The target was a DUF2750 domain-containing protein from Priestia flexa, and the sequence used may represent a single domain of it. The site combined an exposed strand edge with a neighbouring hydrophobic patch bordered by acidic side chains. A 63-residue minibinder was mutated stepwise, each variant being built from and compared with the best design so far. Every structure and binding outcome described here came from prediction, and nothing was measured.

Target sequence: MNEREFTSLINSPADVRYNYFIKRVADYEEVWVIVDENNNVMLTKDDEGRDLIPMWPFKAFADYCIEESMINCSSEAIDLSEFMDEFLPDIENYEILPSVFWNLEDSGVLTVKDLLRDLNNELLSYK

Starting binder sequence: MTKYKDYKAYDEDGNLDYIFRVIITDEMMFYARFYYDKDGKLLYVIMTINGQEIYLSKDFLEQ

Structure prediction before any mutation:
């Protein structure tokens, strides 16, 4: 991804970044999260005290947030099938919400059910 | 068998704020949140079992 595309997306509104996430994740079949050295996934907390897991369509976006947050973590890819079949159902059971394409200011926070619906709909368009 | 899954939260300065631990046994699933000070020292634990929060102070944890 070139620098111009990166800058344009990181500065786009949350709903634009969400739509980009759905399309690129369905296409490239991987989702990026932040992990520590033991592969424990990073979460954040919103103003309401909800536990969120930030996630991105490409490594570069996760790495940007790691560098700006000054945390001792790294980015890790989750295969799309594992993400949809294991990761998302697990975090739903733990009452953790997806935080889609966090840019240090905001993100698309939604239910696992709605995220799975949108991903499945996008995947059907590739049949 | 007892299984654990951990998630880590960080504060604005990049310090570990708490660990969210999911605990899975043959019979139940519950959560523990381990809260840390800025020096990385455990302060207290809040367990959530069947929707009820149980506070475990540092003194209790060191028994």
């Amino acid at each position: 991804m070139n620098e111009r595309e990166f800058t344009s997306l990181i500065n786009s509104p949350a709903d634009v970044r969400y739509n980009y996430f759905i399309k690129r994740v369905a296409d490239y079949e991987e989702v990026w999260v932040i992990v520590d050295e033991n592969n424990n996934v990073m979460l954040t907390k919103d103003d309401e005290g909800r536990d969120l897991i930030p996630m991105w369509p490409f490594k570069a976006f996760a790495d940007y947030c790691i560098e700006e947050s000054m945390i001792n973590c790294s980015s890790e890819a989750i295969d799309l099938s594992e993400f949809m079949d294991e990761f998302l159902p697990d975090i739903e059971n733990y009452e953790i919400l997806p935080s889609v394409f966090w840019n240090l200011e905001d993100s698309g926070v939604l239910t696992v059910k709605d995220l799975l619906r949108d991903l499945n709909n996008e995947l059907l368009s590739y049949k | 068998m007892t299984k654990y899954k951990d998630y880590k939260a960080y504060d604005e300065d990049g310090n570990l704020d708490y660990i969210f631990r999911v605990i899975i046994t043959d019979e139940m699933m519950f959560y523990a949140r381990f809260y840390y000070d800025k020096d990385g020292k455990l302060l207290y634990v809040i367990m959530t079992i069947n929707g009820q929060e149980i506070y475990l102070s540092k003194d209790f944890l060191e028994q």

In the starting model, the binder's first strand paired with the target backbone at V41 and L43. Binder Y7, F20, V22, M29 and Y31 covered a patch that included target L43, I53, Y94 and I96. Around it, binder K5, K8 and R33 formed salt bridges with target D90, D36 and D51, respectively.

In the first step, D6Q ranked far lower than the starting design. Binder D6, in the loop before the first strand, had only grazed target N40 and V41, yet the glutamine variant could not be placed on the target with confidence. Such light contacts did not explain the loss, although aspartate may have helped shape the loop.

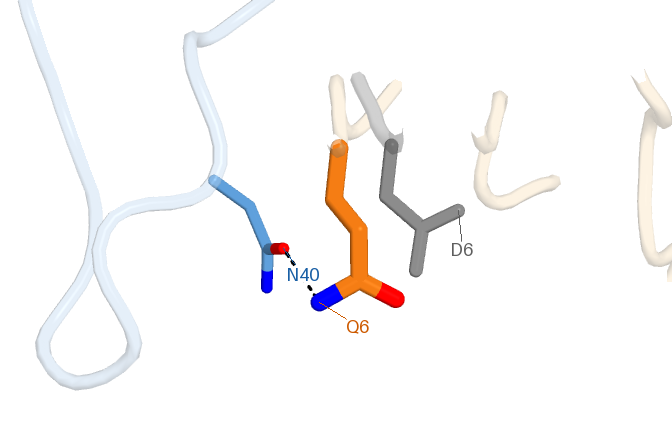
D6Q is shown near target N40, with the old side chain in gray, the new one in orange and target residues in blue. Only one of the repeated predictions is pictured each time, with dashes for its possible hydrogen bonds; the description keeps to bonds found in a majority of the models.

V22Y was strongly disfavored by the calculation. Valine on the binder's second strand had rested against target Y94, and no reliable complex was obtained with tyrosine. The larger ring may not have fitted in the space that the compact valine occupied.

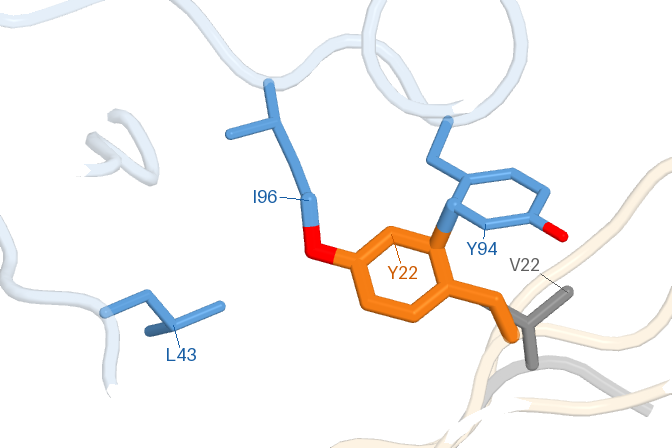
V22Y is shown with target L43, Y94 and I96.

With F20L, predicted affinity was lower. Leucine on the second strand still contacted target L43 and I96, but probably covered them less fully than the phenyl ring. Elsewhere, binder I24 gained contact with target Y94, while binder R33 came close to the like charge of target K45, a possible additional cost.

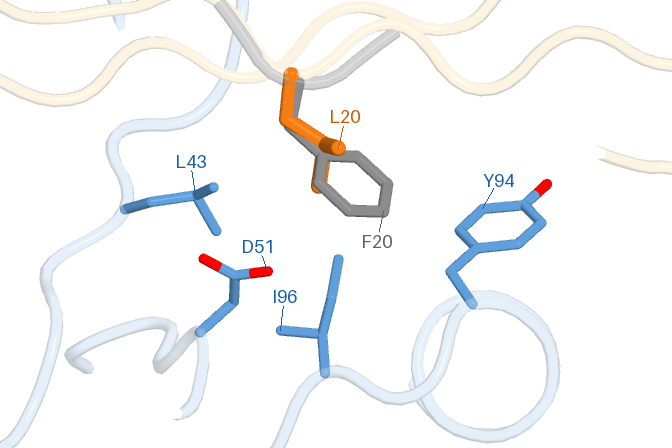
F20L is shown with target L43, D51, Y94 and I96.

The combination D6E, A9G and I24L underperformed by a wide margin in silico, leaving the binding mode uncertain. Binder A9 had packed against target L43, whereas D6 and I24 had been marginal to the interface. Glycine removes a methyl group and tends to destabilize strands, but its effect could not be separated from the other mutations.

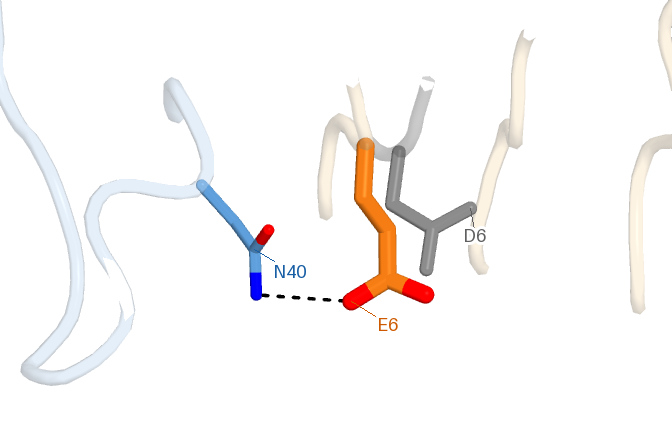
D6E is shown near target N40.

A9V on its own ranked much lower. The alanine had faced target L43 from within the paired strand, and the valine variant gave no dependable pose. Valine generally suits strands, so crowding by its branched side chain was the more plausible cause.

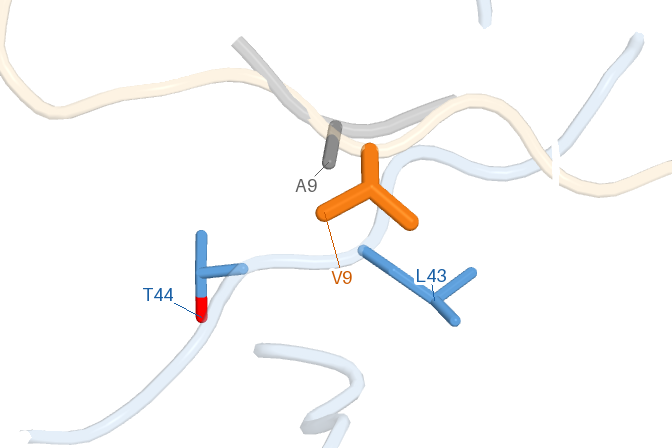
A9V is shown with target L43 and T44.

Together, Y7R, I24V and Y31F were predicted to diminish binding sharply, and no convincing complex emerged. Binder Y7 had lain among target V41, L43, I53, Y94 and I96, an unpromising environment for a charged arginine. Binder Y31 had packed on target Y94 and hydrogen-bonded to the N93 backbone, while I24 had contributed little contact. Burial of charge was a reasonable suspect, but this step did not isolate it.

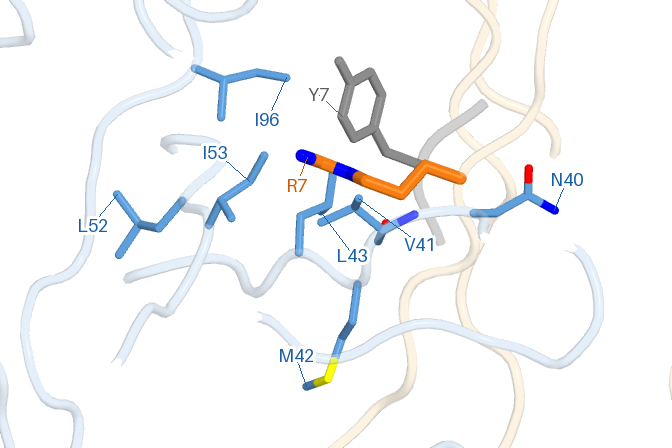
Y7R, laid onto the earlier design's pose, is shown with target N40, V41, M42, L43, L52, I53 and I96.

For Y18F, predicted affinity was far lower. Binder Y18, on the second strand, had both packed against target L43 and hydrogen-bonded to target D51. Removing only the hydroxyl left the pose unresolved, suggesting that this polar link helped position the binder.

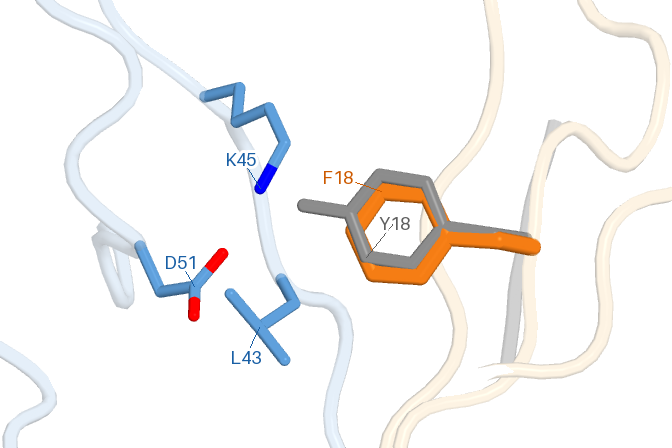
Y18F is shown with target L43, K45 and D51.

K8A outperformed the starting design in silico and became the best design so far. Alanine preserved the backbone hydrogen bonds to target V41 and L43 but gave up the lysine's salt bridge with D36 and its packing on D36 and N40. Binder Y10 now packed against and hydrogen-bonded to target D36, though it lost contact with target I71, and binder A9 and Y18 lost their packing on target L43. Shortening the side chain may have freed D36 for the tyrosine while sparing the cost of immobilizing a flexible lysine.

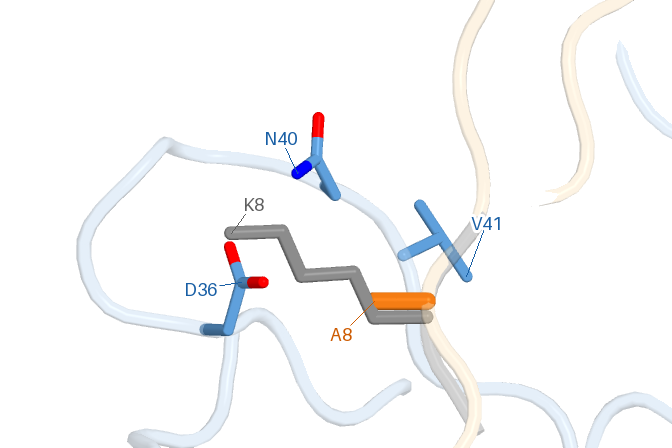
K8A is shown with target D36, N40 and V41.

On this K8A background, D6K ranked lower. Lysine packed on target N40 and hydrogen-bonded to the N38 backbone, its own backbone paired with V41, and binder K3 and Y4 gained polar contacts with target E82. However, binder Y7, F20 and M29 lost contact with target I96, L43 and N93, respectively. The gains along the loop apparently did not compensate for looser central packing.

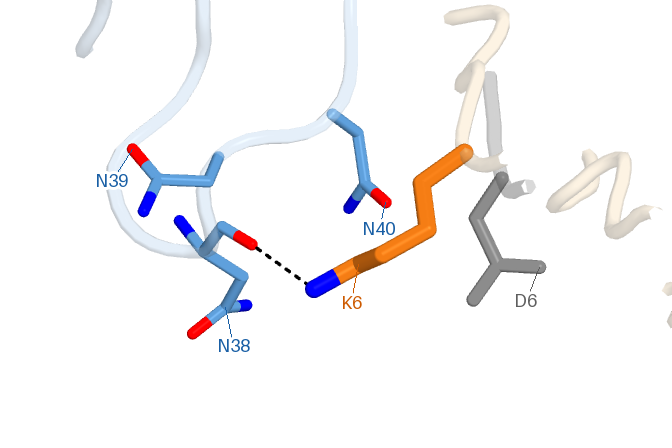
D6K is shown with target N38, N39 and N40.

The calculation disfavored Y10R. Arginine on the first strand lay against target M42 and C73 instead of retaining the tyrosine's packing and hydrogen bond with D36, and binder M29 lost contact with target N93. No salt bridge to D36 formed, so the positive charge seemed a poor exchange for a well-placed hydroxyl.

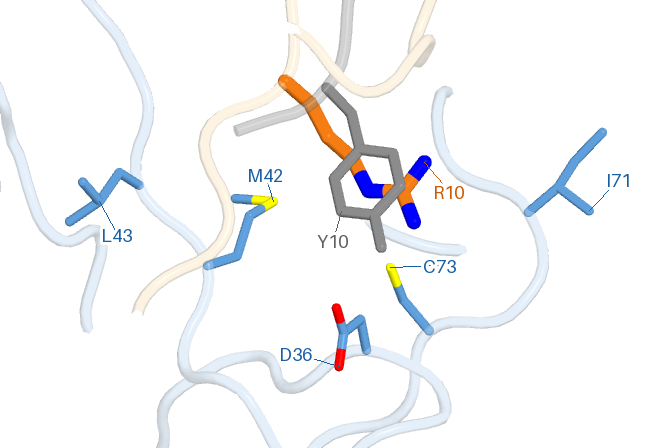
Y10R is shown with target D36, M42, L43, I71 and C73.

A8M underperformed the alanine design in silico. Methionine kept the strand pairing and added contact with target N40, while binder A9 and Y18 regained target L43 and binder F20 touched target D51. These additions did not account for the decline, but both long side chains seen here, lysine and methionine, had fared worse than alanine.

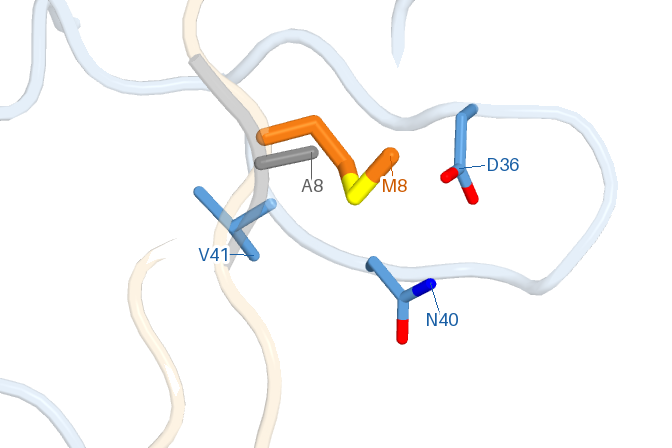
A8M is shown with target D36, N40 and V41.

I19N was predicted to diminish binding greatly. Either residue at this second-strand position only brushed target N40, but the binder shifted. Its D6, A8 and Y18 gained contacts with target V41, N40 and L43, while its Y7 and F20 lost target I96 and L43, respectively. Replacing a hydrophobic, strand-favoring residue with asparagine may have weakened the sheet that presented the binding surface.

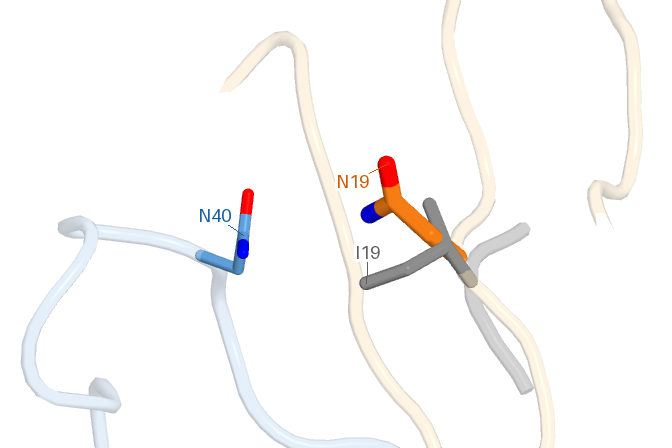
I19N is shown near target N40.

Predicted affinity was lower with Y31H. In the best design so far, this third-strand tyrosine made only light contact with target Y94 and E95. Histidine made no consistent contact, and binder M29 also disengaged from target N93 and Y94. The smaller, more polar ring was probably less able to cover this edge of the patch.

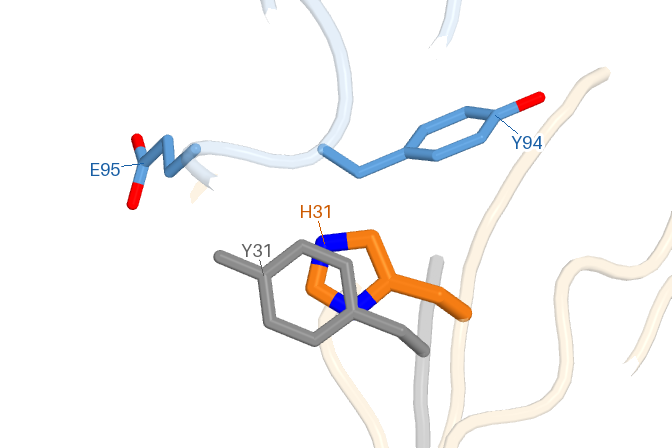
Y31H is shown with target Y94 and E95.

F20M ranked below the best design so far. Methionine contacted target L43 and I96 just as phenylalanine had, so the contacts offered no explanation. As with leucine, a purely nonpolar replacement for the ring may have fitted less well while adding no new interaction.

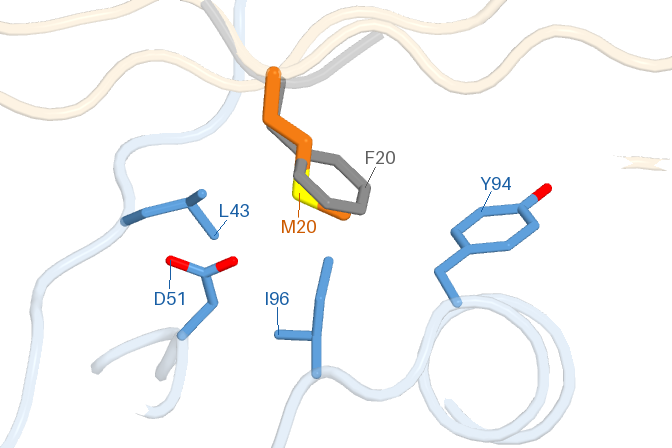
F20M is shown with target L43, D51, Y94 and I96.

D6S, I24W and R33N, introduced together, were heavily disfavored by the calculation. Serine contacted target N40 and paired its backbone with V41, and tryptophan, like isoleucine, scarcely reached target Y94. Asparagine lost the salt bridge that binder R33 had made with target D51. Binder A8 gained target N40, but binder Y7, F20 and M29 lost the same contacts as with D6K. Either the missing salt bridge or this looser packing could have contributed, and no single mutation could be blamed.

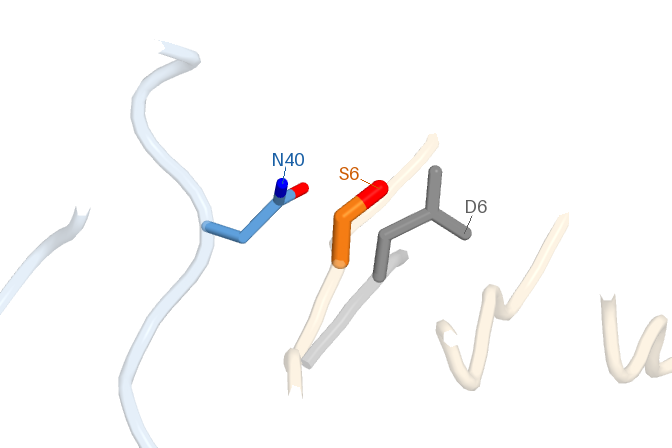
D6S is shown near target N40.

Y31F, this time alone, was predicted to boost binding and was carried forward with K8A. Phenylalanine packed against target Y94 and E95, which tyrosine had only skimmed, and binder A9 and Y10 recovered contact with target L43 and I71, respectively. Tyrosine's original hydrogen bond to the target N93 backbone was already absent on this background, so losing the hydroxyl probably cost little and let the ring settle closer.

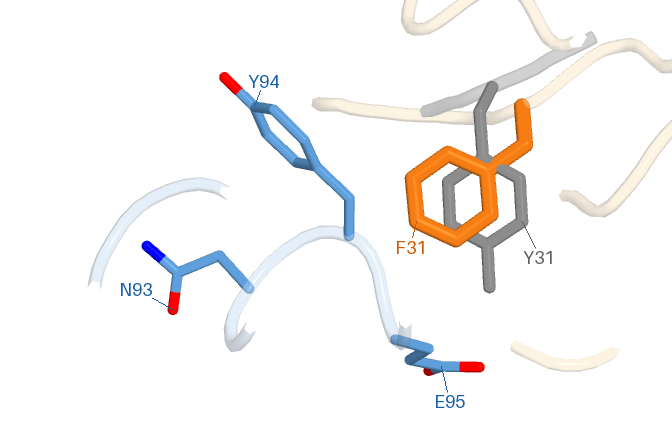
Y31F is shown with target N93, Y94 and E95.

The combination Y7L, F20K and M47L ranked higher and became the best design so far. Leucine at binder position 7 retained target L43, I53 and I96 but released V41 and Y94. Binder M1 gained packing on target F87 and D90 and a backbone hydrogen bond to D90, while binder A9 lost target L43. Lysine at position 20 gave up target I96 but kept L43, and added a salt bridge to D51 and a hydrogen bond to the Y94 backbone. Its hydrocarbon stem and charged tip plausibly suited this boundary between nonpolar and acidic surface. Position 47, on the fourth strand, had no persistent target contact before or after. The gain could be assigned only to the set.

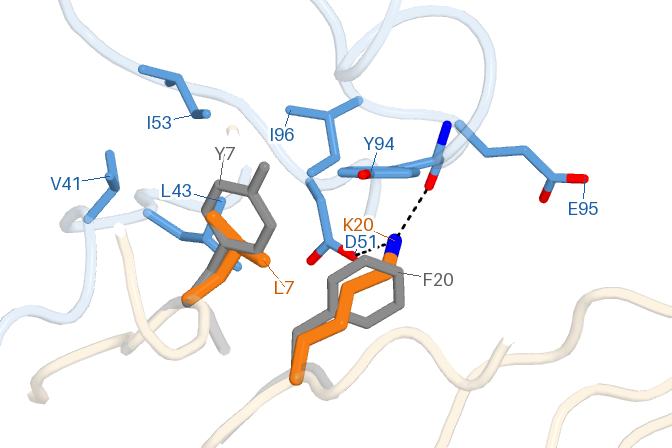
Y7L and F20K are shown with target V41, L43, D51, I53, Y94, E95 and I96.

With Y4F, A8Y and F31Y combined, predicted affinity was much lower and no trustworthy pose remained. Binder Y4 had packed on target V35, V41, E76 and F87 and hydrogen-bonded to E76, a bond phenylalanine cannot make. A8Y added bulk beside target N40, and F31Y reversed the favored mutation next to target Y94 and E95. Each was a plausible liability, but their shares were unresolved.

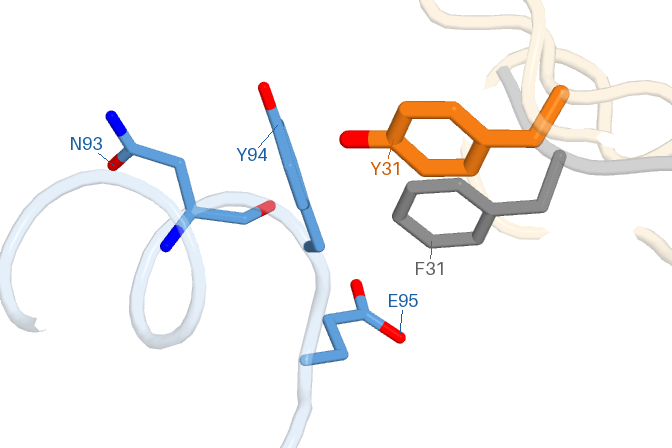
F31Y, laid onto the earlier design's pose, is shown with target N93, Y94 and E95.

The best design overall carried Y7L, K8A, F20K, Y31F and M47L. It ranked far higher than the starting design, and its interface was predicted with confidence.

Final binder sequence: MTKYKDLAAYDEDGNLDYIKRVIITDEMMFFARFYYDKDGKLLYVILTINGQEIYLSKDFLEQ

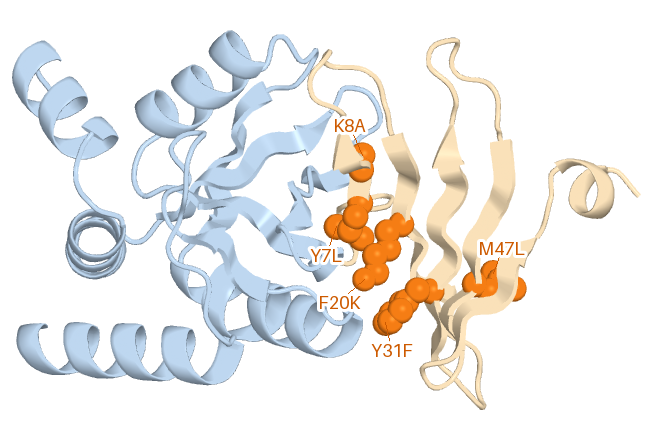
The whole final complex is shown with the target in pale blue, the binder in pale orange and the side chains that differ from the start as orange spheres.

Overall, the predictions favored a binder that paired its backbone with target V41 and L43, with alanine at binder positions 8 and 9. They favored nonpolar side chains over the hydrophobic patch: leucine at position 7 against target L43, I53 and I96, and V22, M29 and F31 around target Y94. The target's acidic rim was best met by well-placed donors, with binder Y4 at E76, Y10 at D36, and Y18, K20 and R33 around D51. Binder M1 added cover over target F87 and I91, and K3 paired with target E82. Support for L7 and K20 came only from their combination with M47L.

The predictions argued against added bulk at binder positions 8, 9 and 22, loss of the Y18 hydroxyl, arginine at position 10, histidine at position 31, and leucine or methionine at position 20. They also favored retaining binder D6 and I19, whose replacement was costly despite little direct side-chain contact with the target.